# Mutations in a minibinder against a Pseudomonas stress-response A/B barrel protein

The target is a stress-response A/B barrel domain-containing protein from Pseudomonas.

Target sequence: MSVHSVIIVWLKEPTNEEHIARLTRACESLRDIPGVREVRFGPRAELDRVSPADDTFDFGTIVTFDSLQAARDYGPHPIHQQAAQVNLQLVERFHSFYFET

Starting binder: SSAEEKLYEKLEKAEDKFEKDVERAMKKGEDSDELADLYTEFYKEVQKIMEDYVEESDDDEENKELWSSVWLFFEDVLQEVMAEVHEYKKNN

The predicted pose of the binder on its target:
Amino acid sequence: MSVHSVIIVWLKEPTNEEHIARLTRACESLRDIPGVREVRFGPRAELDRVSPADDTFDFGTIVTFDSLQAARDYGPHPIHQQAAQVNLQLVERFHSFYFET
Amino acid sequence: SSAEEKLYEKLEKAEDKFEKDVERAMKKGEDSDELADLYTEFYKEVQKIMEDYVEESDDDEENKELWSSVWLFFEDVLQEVMAEVHEYKKNN
């Protein structure tokens, strides 16, 4: 069984390449947290047709954990806390979800 | 415990101050960078409150569970407040 954290992000400056680089490095650092199996992230996918999908956000992140306990340990981990503080300087809004497979 | 009750009191005061500071900033029309500083200050304040509590406590396993629960709660507070500010700015 796997647990997944999904963060949908609205950026203060979505076209600022330095902000994207900082966000990218913060996301990559999450791979060093114990119990994290996979980290995927990137910009909103551009779809050219009418869709019920939300198209107002800028960036998404998904972190996959080996267990529910690994997901619980993730939030307070110092690496996550550092990444979160970087994100708070770059992000105007976020929406967080957890689900399992 | 008395230490745990004091912890929750500190966290509640931090949350209350944060919400008031954000409301004041919105009324003044402060920009996204100034608001981001408030979000970061709140995050760091919660971090310090929790670190101080853990240093004083000698129950490592109970502290890990408490830290996880408190942290998720305060990240939810950030999500909620930041969403409200975002919507306010769109409408004003």

All structures and binding changes described here are computational predictions, and none comes from a laboratory measurement.

## Trial 1: M82→L

Our model suggests that M82→L severely hinders recognition of the target. In the baseline, which is the best design so far, M82 on binder helix 3 rests against target L88, V91, R93 and F94, where a helix gives way to a strand. The leucine variant cannot be reliably placed on the target. Leucine is also hydrophobic, so the site probably depends on methionine's longer, unbranched shape.

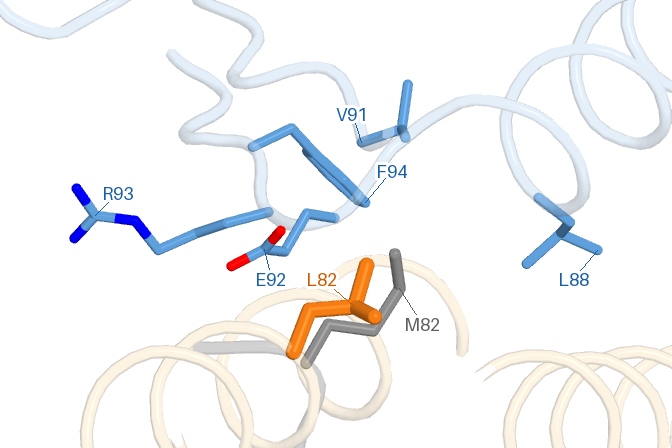
M82→L beside target L88, V91, R93 and F94, with the old side chain in gray, the new one in orange and target residues in blue. Throughout, dashed lines are the polar contacts of just the one model drawn; the description keeps to bonds found in a majority of the models.

## Trial 2: H86→R

When H86→R is put into the binder, predicted affinity falls. H86, on helix 3, hydrogen-bonds to target E92 and lies against both E92 and R93. Arginine bonds to the E92 backbone but brings its positive charge close to R93, a likely source of repulsion. Binder Q47 and S68 also lose hydrogen bonds, to target Q85 and R72 respectively.

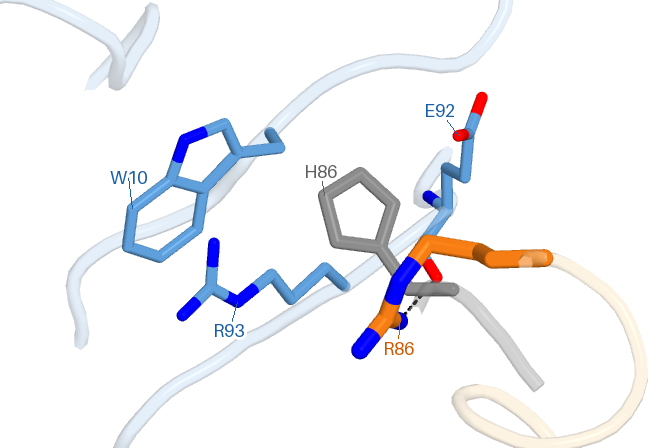
H86→R with target W10, E92 and R93.

## Trial 3: L78→Q

For L78→Q, the computed binding verdict is strongly unfavorable. L78, on helix 3, presses against the ring of target F94, and with glutamine there the model finds no convincing bound arrangement. A polar amide is presumably a poor substitute for a hydrocarbon side chain against this aromatic surface.

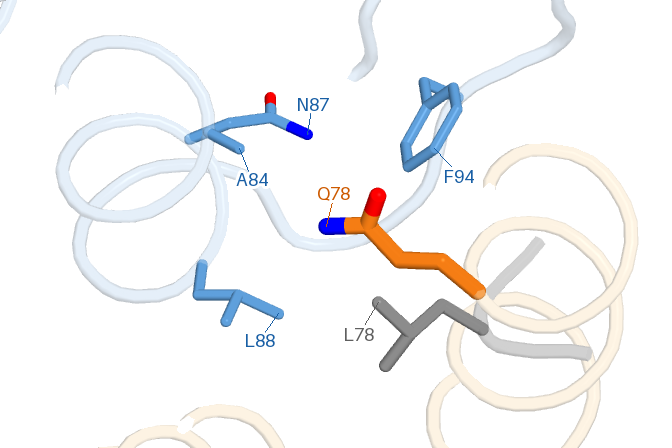
L78→Q with target A84, N87, L88 and F94.

## Trial 4: W71→S

With W71→S in place, predicted binding drops sharply. W71, on helix 3, contacts target G75 and Q81 and hydrogen-bonds to the G75 backbone. The serine variant yields no trustworthy complex. Glycine leaves room for a broad ring to approach the target's main chain, and serine is probably far too small to fill that space.

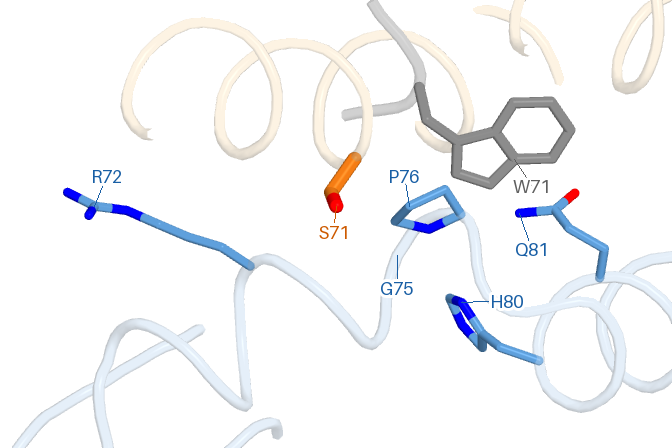
W71→S with target G75, P76, H80 and Q81.

## Trial 5: Y43→F

The model suggests that Y43→F enhances recognition of the target. Y43, on helix 2, lies along a target helix, touching Q81, A84, Q85 and L88. Phenylalanine retains all of these but A84, which binder W71 now contacts. Binder M82 trades target L88 for E92, and binder Q47 loses some contact with target Q81 and its hydrogen bond to Q85.

The tyrosine hydroxyl has no evident hydrogen-bond partner on the target, so removing it may avoid burying an unsatisfied polar group while preserving the ring. F43 is carried into the new baseline.

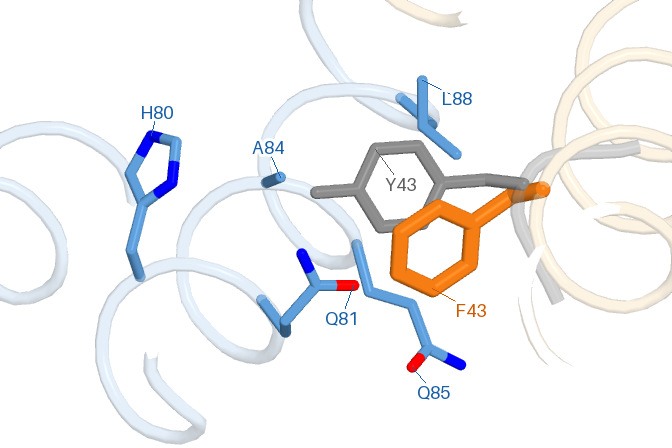
Y43→F with target Q81, A84, Q85 and L88.

## Trial 6: T40→L

When T40→L enters the binder, modelled affinity falls steeply. T40, on helix 2, hydrogen-bonds to target Q89. Leucine cannot make that bond and leans on target Q85 instead. The lost bond may contribute in this background, although the local change alone does not explain so large a drop.

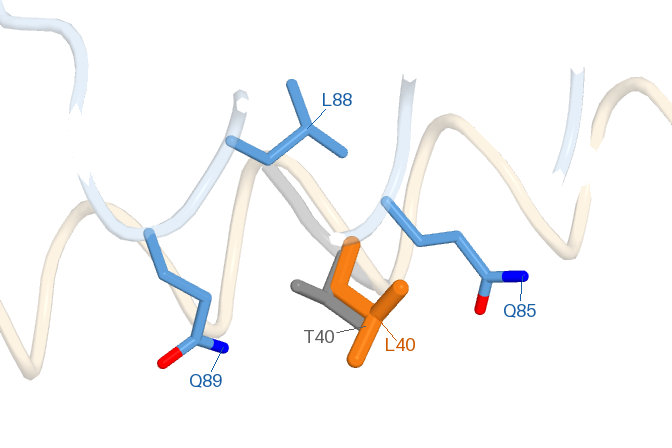
T40→L with target Q85, L88 and Q89.

## Trial 7: W71→Y

Looking at W71→Y, the predicted effect on binding is strongly unfavorable. In the current baseline, W71 spans target G75, H80, Q81 and A84, whereas tyrosine reaches only G75 and H80. Binder S68 loses its hydrogen bond to the target R72 backbone, and binder E75 gains one to target S96. Together with the serine result, this suggests that the site needs the full breadth of tryptophan's fused rings.

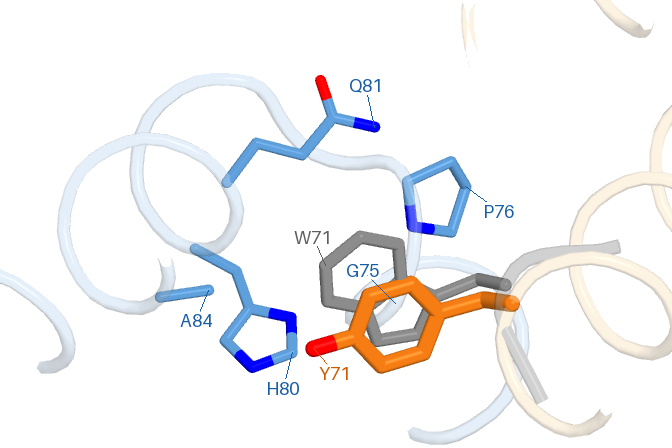
W71→Y with target G75, H80, Q81 and A84.

## Trial 8: A83→Q

With A83→Q in place, computed binding stays about level. A83, on helix 3, sits against target R93, while glutamine only grazes R93 and H95. Binder H86 switches its hydrogen bond from target E92 to R93, and binder K89 forms a salt bridge with E92. These rearrangements bring no net gain, so the baseline keeps alanine.

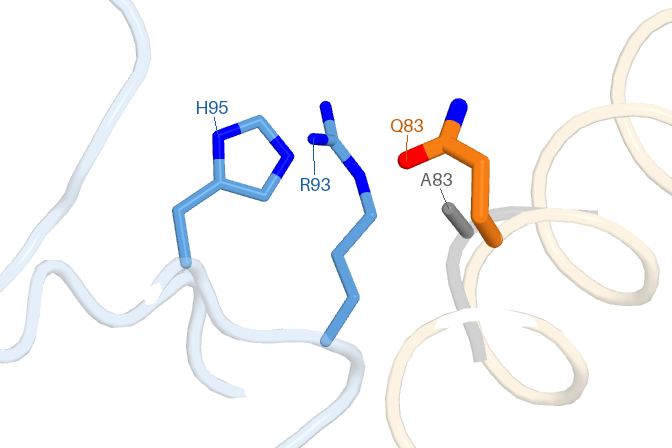
A83→Q with target R93 and H95.

## Trial 9: Y39→W

Our model indicates that Y39→W hinders recognition of the target. Both the old and new rings at this helix 2 position rest on target L88, and the variant also shows a salt bridge between binder E87 and target R93. The contacts do not explain the decline, though the bulkier ring may fit less comfortably.

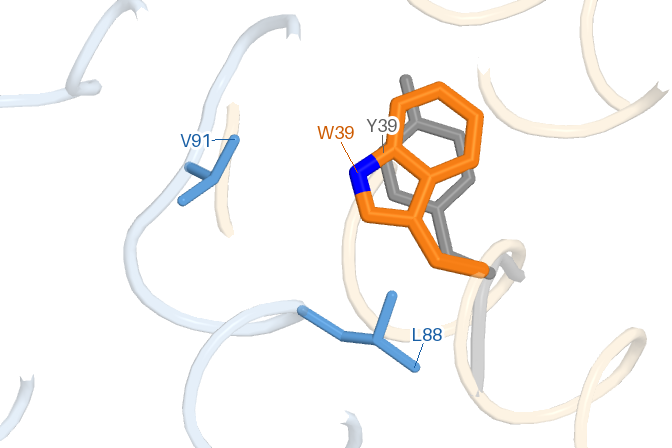
Y39→W with target L88 and V91.

## Trial 10: F43→N

Putting F43→N into the binder greatly lowers predicted affinity. The ring's packing against target Q81, Q85 and L88 is replaced by a hydrogen bond to Q81. Binder A36 and T40 both lose hold of target Q89, and binder S68 loses its bond to the target R72 backbone. New bonds from binder T40 and E75, to target Q85 and S96 respectively, do not compensate. Comparing tyrosine, phenylalanine and asparagine suggests that position 43 contributes mainly through a nonpolar ring surface.

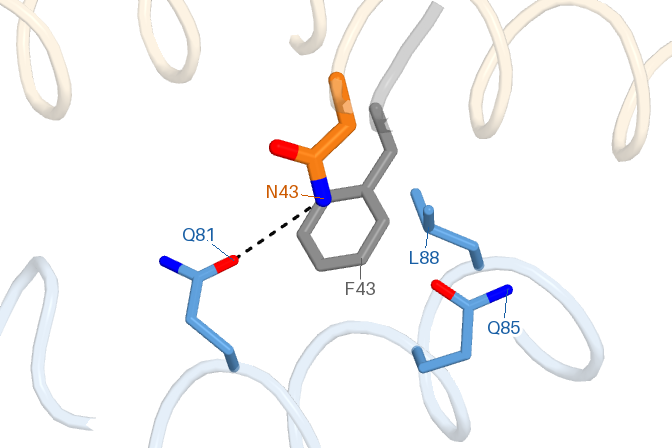
F43→N with target Q81, Q85 and L88.

## Trial 11: L78→S

For L78→S, the modelled binding verdict is highly unfavorable. Leucine's contact with target F94 disappears, serine finds no stable partner on the target, and the binder docks differently. Since both polar replacements, the long glutamine and the short serine, fare much worse, hydrophobic packing here probably helps to fix the binder's orientation.

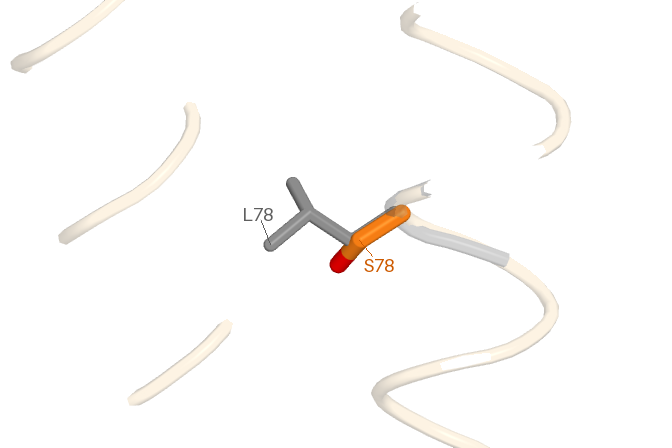
L78→S, with the baseline binder overlaid on the variant's pose and no target residues drawn.

## Trial 12: W67→K

With W67→K in place, predicted binding rises. Tryptophan and lysine at this helix 3 position both lie against P76 in a target loop, so the contacts do not account for the gain. One possibility is that lysine's hydrocarbon stem covers the proline well enough, while its charged tip suits the surrounding water better than a large ring does. K67 joins F43 in the baseline.

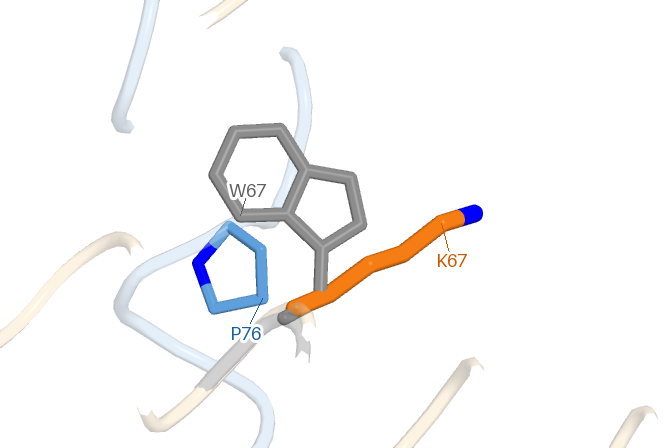
W67→K with target P76.

## Trial 13: Q79→H

The model suggests that Q79→H weakens recognition of the target. Q79, on helix 3, runs along target F94 and H95 and hydrogen-bonds to the backbone of S96. Histidine keeps the F94 contact but bonds to H95 instead. Binder S68 and H86 lose packing against target R72 and E92 respectively, while binder F74 gains contact with target L88. Glutamine's flexible amide seems better placed than a rigid ring to reach the strand backbone.

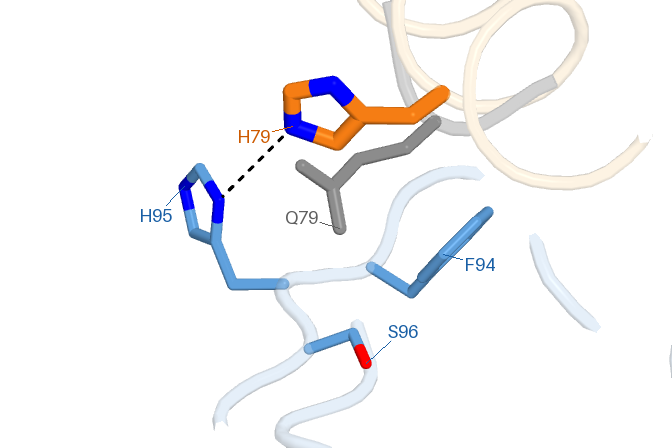
Q79→H with target F94, H95 and S96.

## Trial 14: T40→L

When T40→L is put into the baseline that now carries K67, predicted affinity holds. The hydrogen bond to target Q89 is again lost, but leucine now touches target L88 as well as Q85. That extra hydrophobic contact may offset the loss, although it is unclear how a distant change at binder position 67 would bring it about. The contrast with trial 6 cautions against treating this hydrogen bond as essential. T40 is retained.

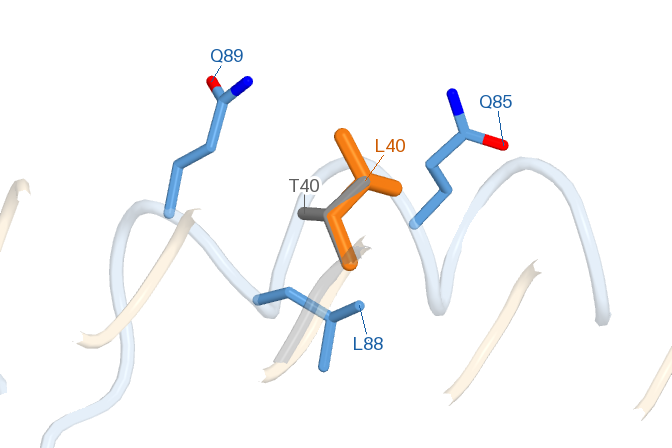
T40→L in the K67 background, with target Q85, L88 and Q89.

## Trial 15: E65→W

Looking at E65→W, the computed binding verdict is neutral. E65, on helix 3, has no persistent contact with the target. Tryptophan lies against target R72, with a backbone-mediated hydrogen bond between the two residues, and binder S69 also bonds to R72. Aromatic rings often pair well with arginine, but this site may be too peripheral to matter. The mutation is not adopted.

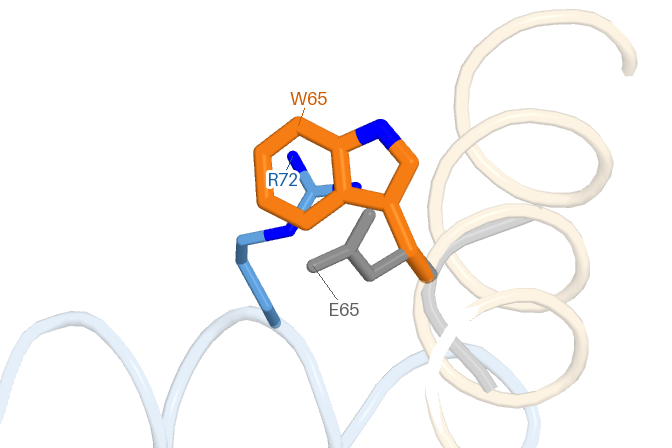
E65→W with target R72.

## Trial 16: S68→G

With S68→G in place, modelled binding is essentially unchanged. S68, on helix 3, contacts target R72 and hydrogen-bonds to its backbone, whereas glycine merely brushes target R72 and P76. The bond between binder H86 and target E92 also disappears. Neither hydrogen bond appears indispensable in this background, but with nothing gained, serine stays.

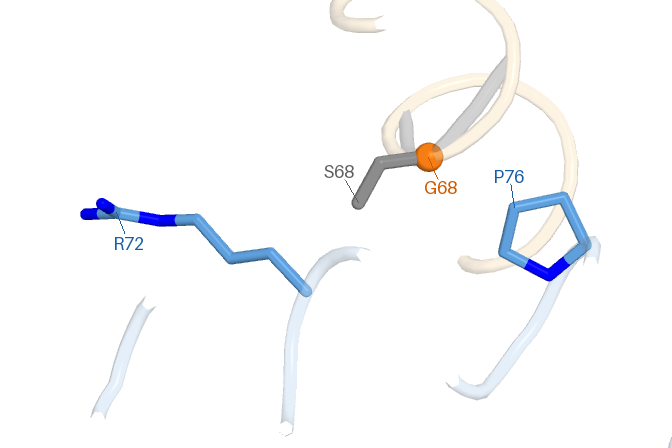
S68→G with target R72 and P76.

## Trial 17: A36→Y

Our model suggests that A36→Y has little effect on recognition of the target. A36, on helix 2, touches target Q89. Tyrosine keeps that contact, hydrogen-bonds to Q89 and extends to target L88. Meanwhile binder S32, T40 and H86 lose their hydrogen bonds to target K12, Q89 and E92 respectively. Gains and losses plausibly cancel, and the baseline is unchanged.

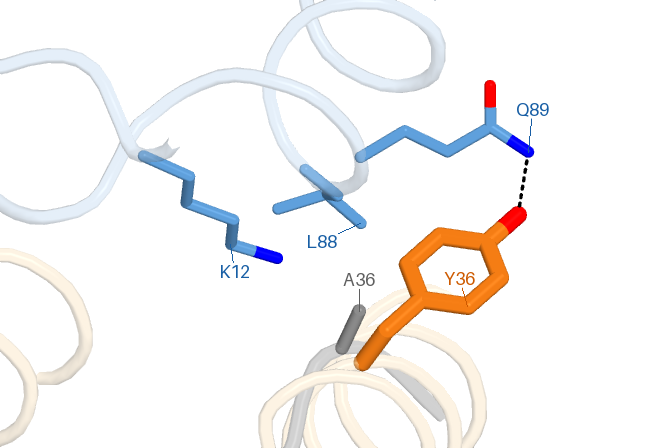
A36→Y with target K12, L88 and Q89.

## Trial 18: D33→W

When D33→W is introduced, predicted affinity stays about the same. D33, on helix 2, forms a salt bridge with target K12 in the starting design but has no lasting target contact in the current baseline. Tryptophan reaches target K12, E13 and H19. Binder S32 gains a hydrogen bond to target E92 as binder H86 loses its own, and binder Y39 loses contact with target L88. Covering this polar edge seems to offer no net benefit, so D33 remains.

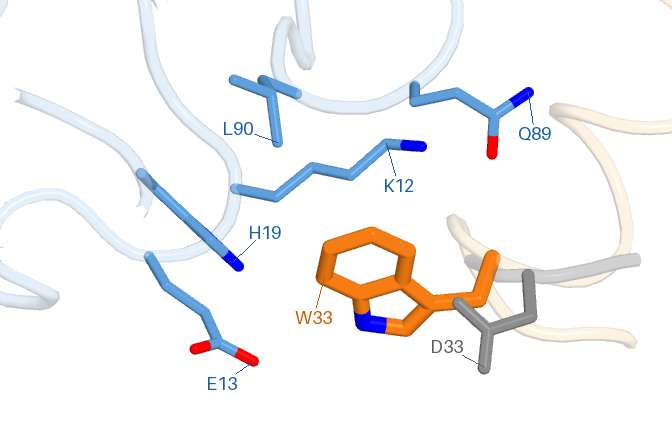
D33→W with target K12, E13 and H19.

## Final design

The best design carries Y43→F + W67→K. It is predicted to bind far better than the starting binder, and its interface is modelled with confidence.

Final sequence: SSAEEKLYEKLEKAEDKFEKDVERAMKKGEDSDELADLYTEFFKEVQKIMEDYVEESDDDEENKELKSSVWLFFEDVLQEVMAEVHEYKKNN

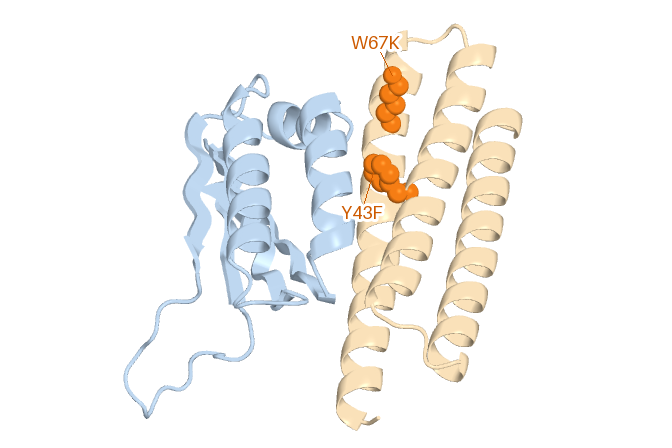
The final complex, with the target in pale blue, the binder in pale orange and the side chains that differ from the start as orange spheres.

## What the predictions favor against this target

The predictions favor a hydrophobic core, presented by binder helices 2 and 3, with closely matched shapes. Position 43 does best with phenylalanine against target Q81, Q85 and L88. Position 71 calls for tryptophan across target G75, H80, Q81 and A84. Position 78 favors leucine on target F94, and position 82 favors methionine along target E92 to F94. Smaller or more polar replacements are best avoided in this core, where even M82→L and W71→Y carry large predicted penalties.

Around the core, the model prefers binder Q79 reaching the target S96 backbone, tyrosine over tryptophan at position 39, and lysine over tryptophan at position 67, beside target P76. It also prefers histidine at position 86, where arginine would put a like charge next to target R93. Threonine is the safer choice at position 40, since leucine is tolerated in only one of the backgrounds tested.

Binder positions 33, 36, 65, 68 and 83 each accept the substitution tried without improving. Extra bulk and new contacts at these sites bring no predicted gain, so the model favors preserving the fit of the core over enlarging the interface.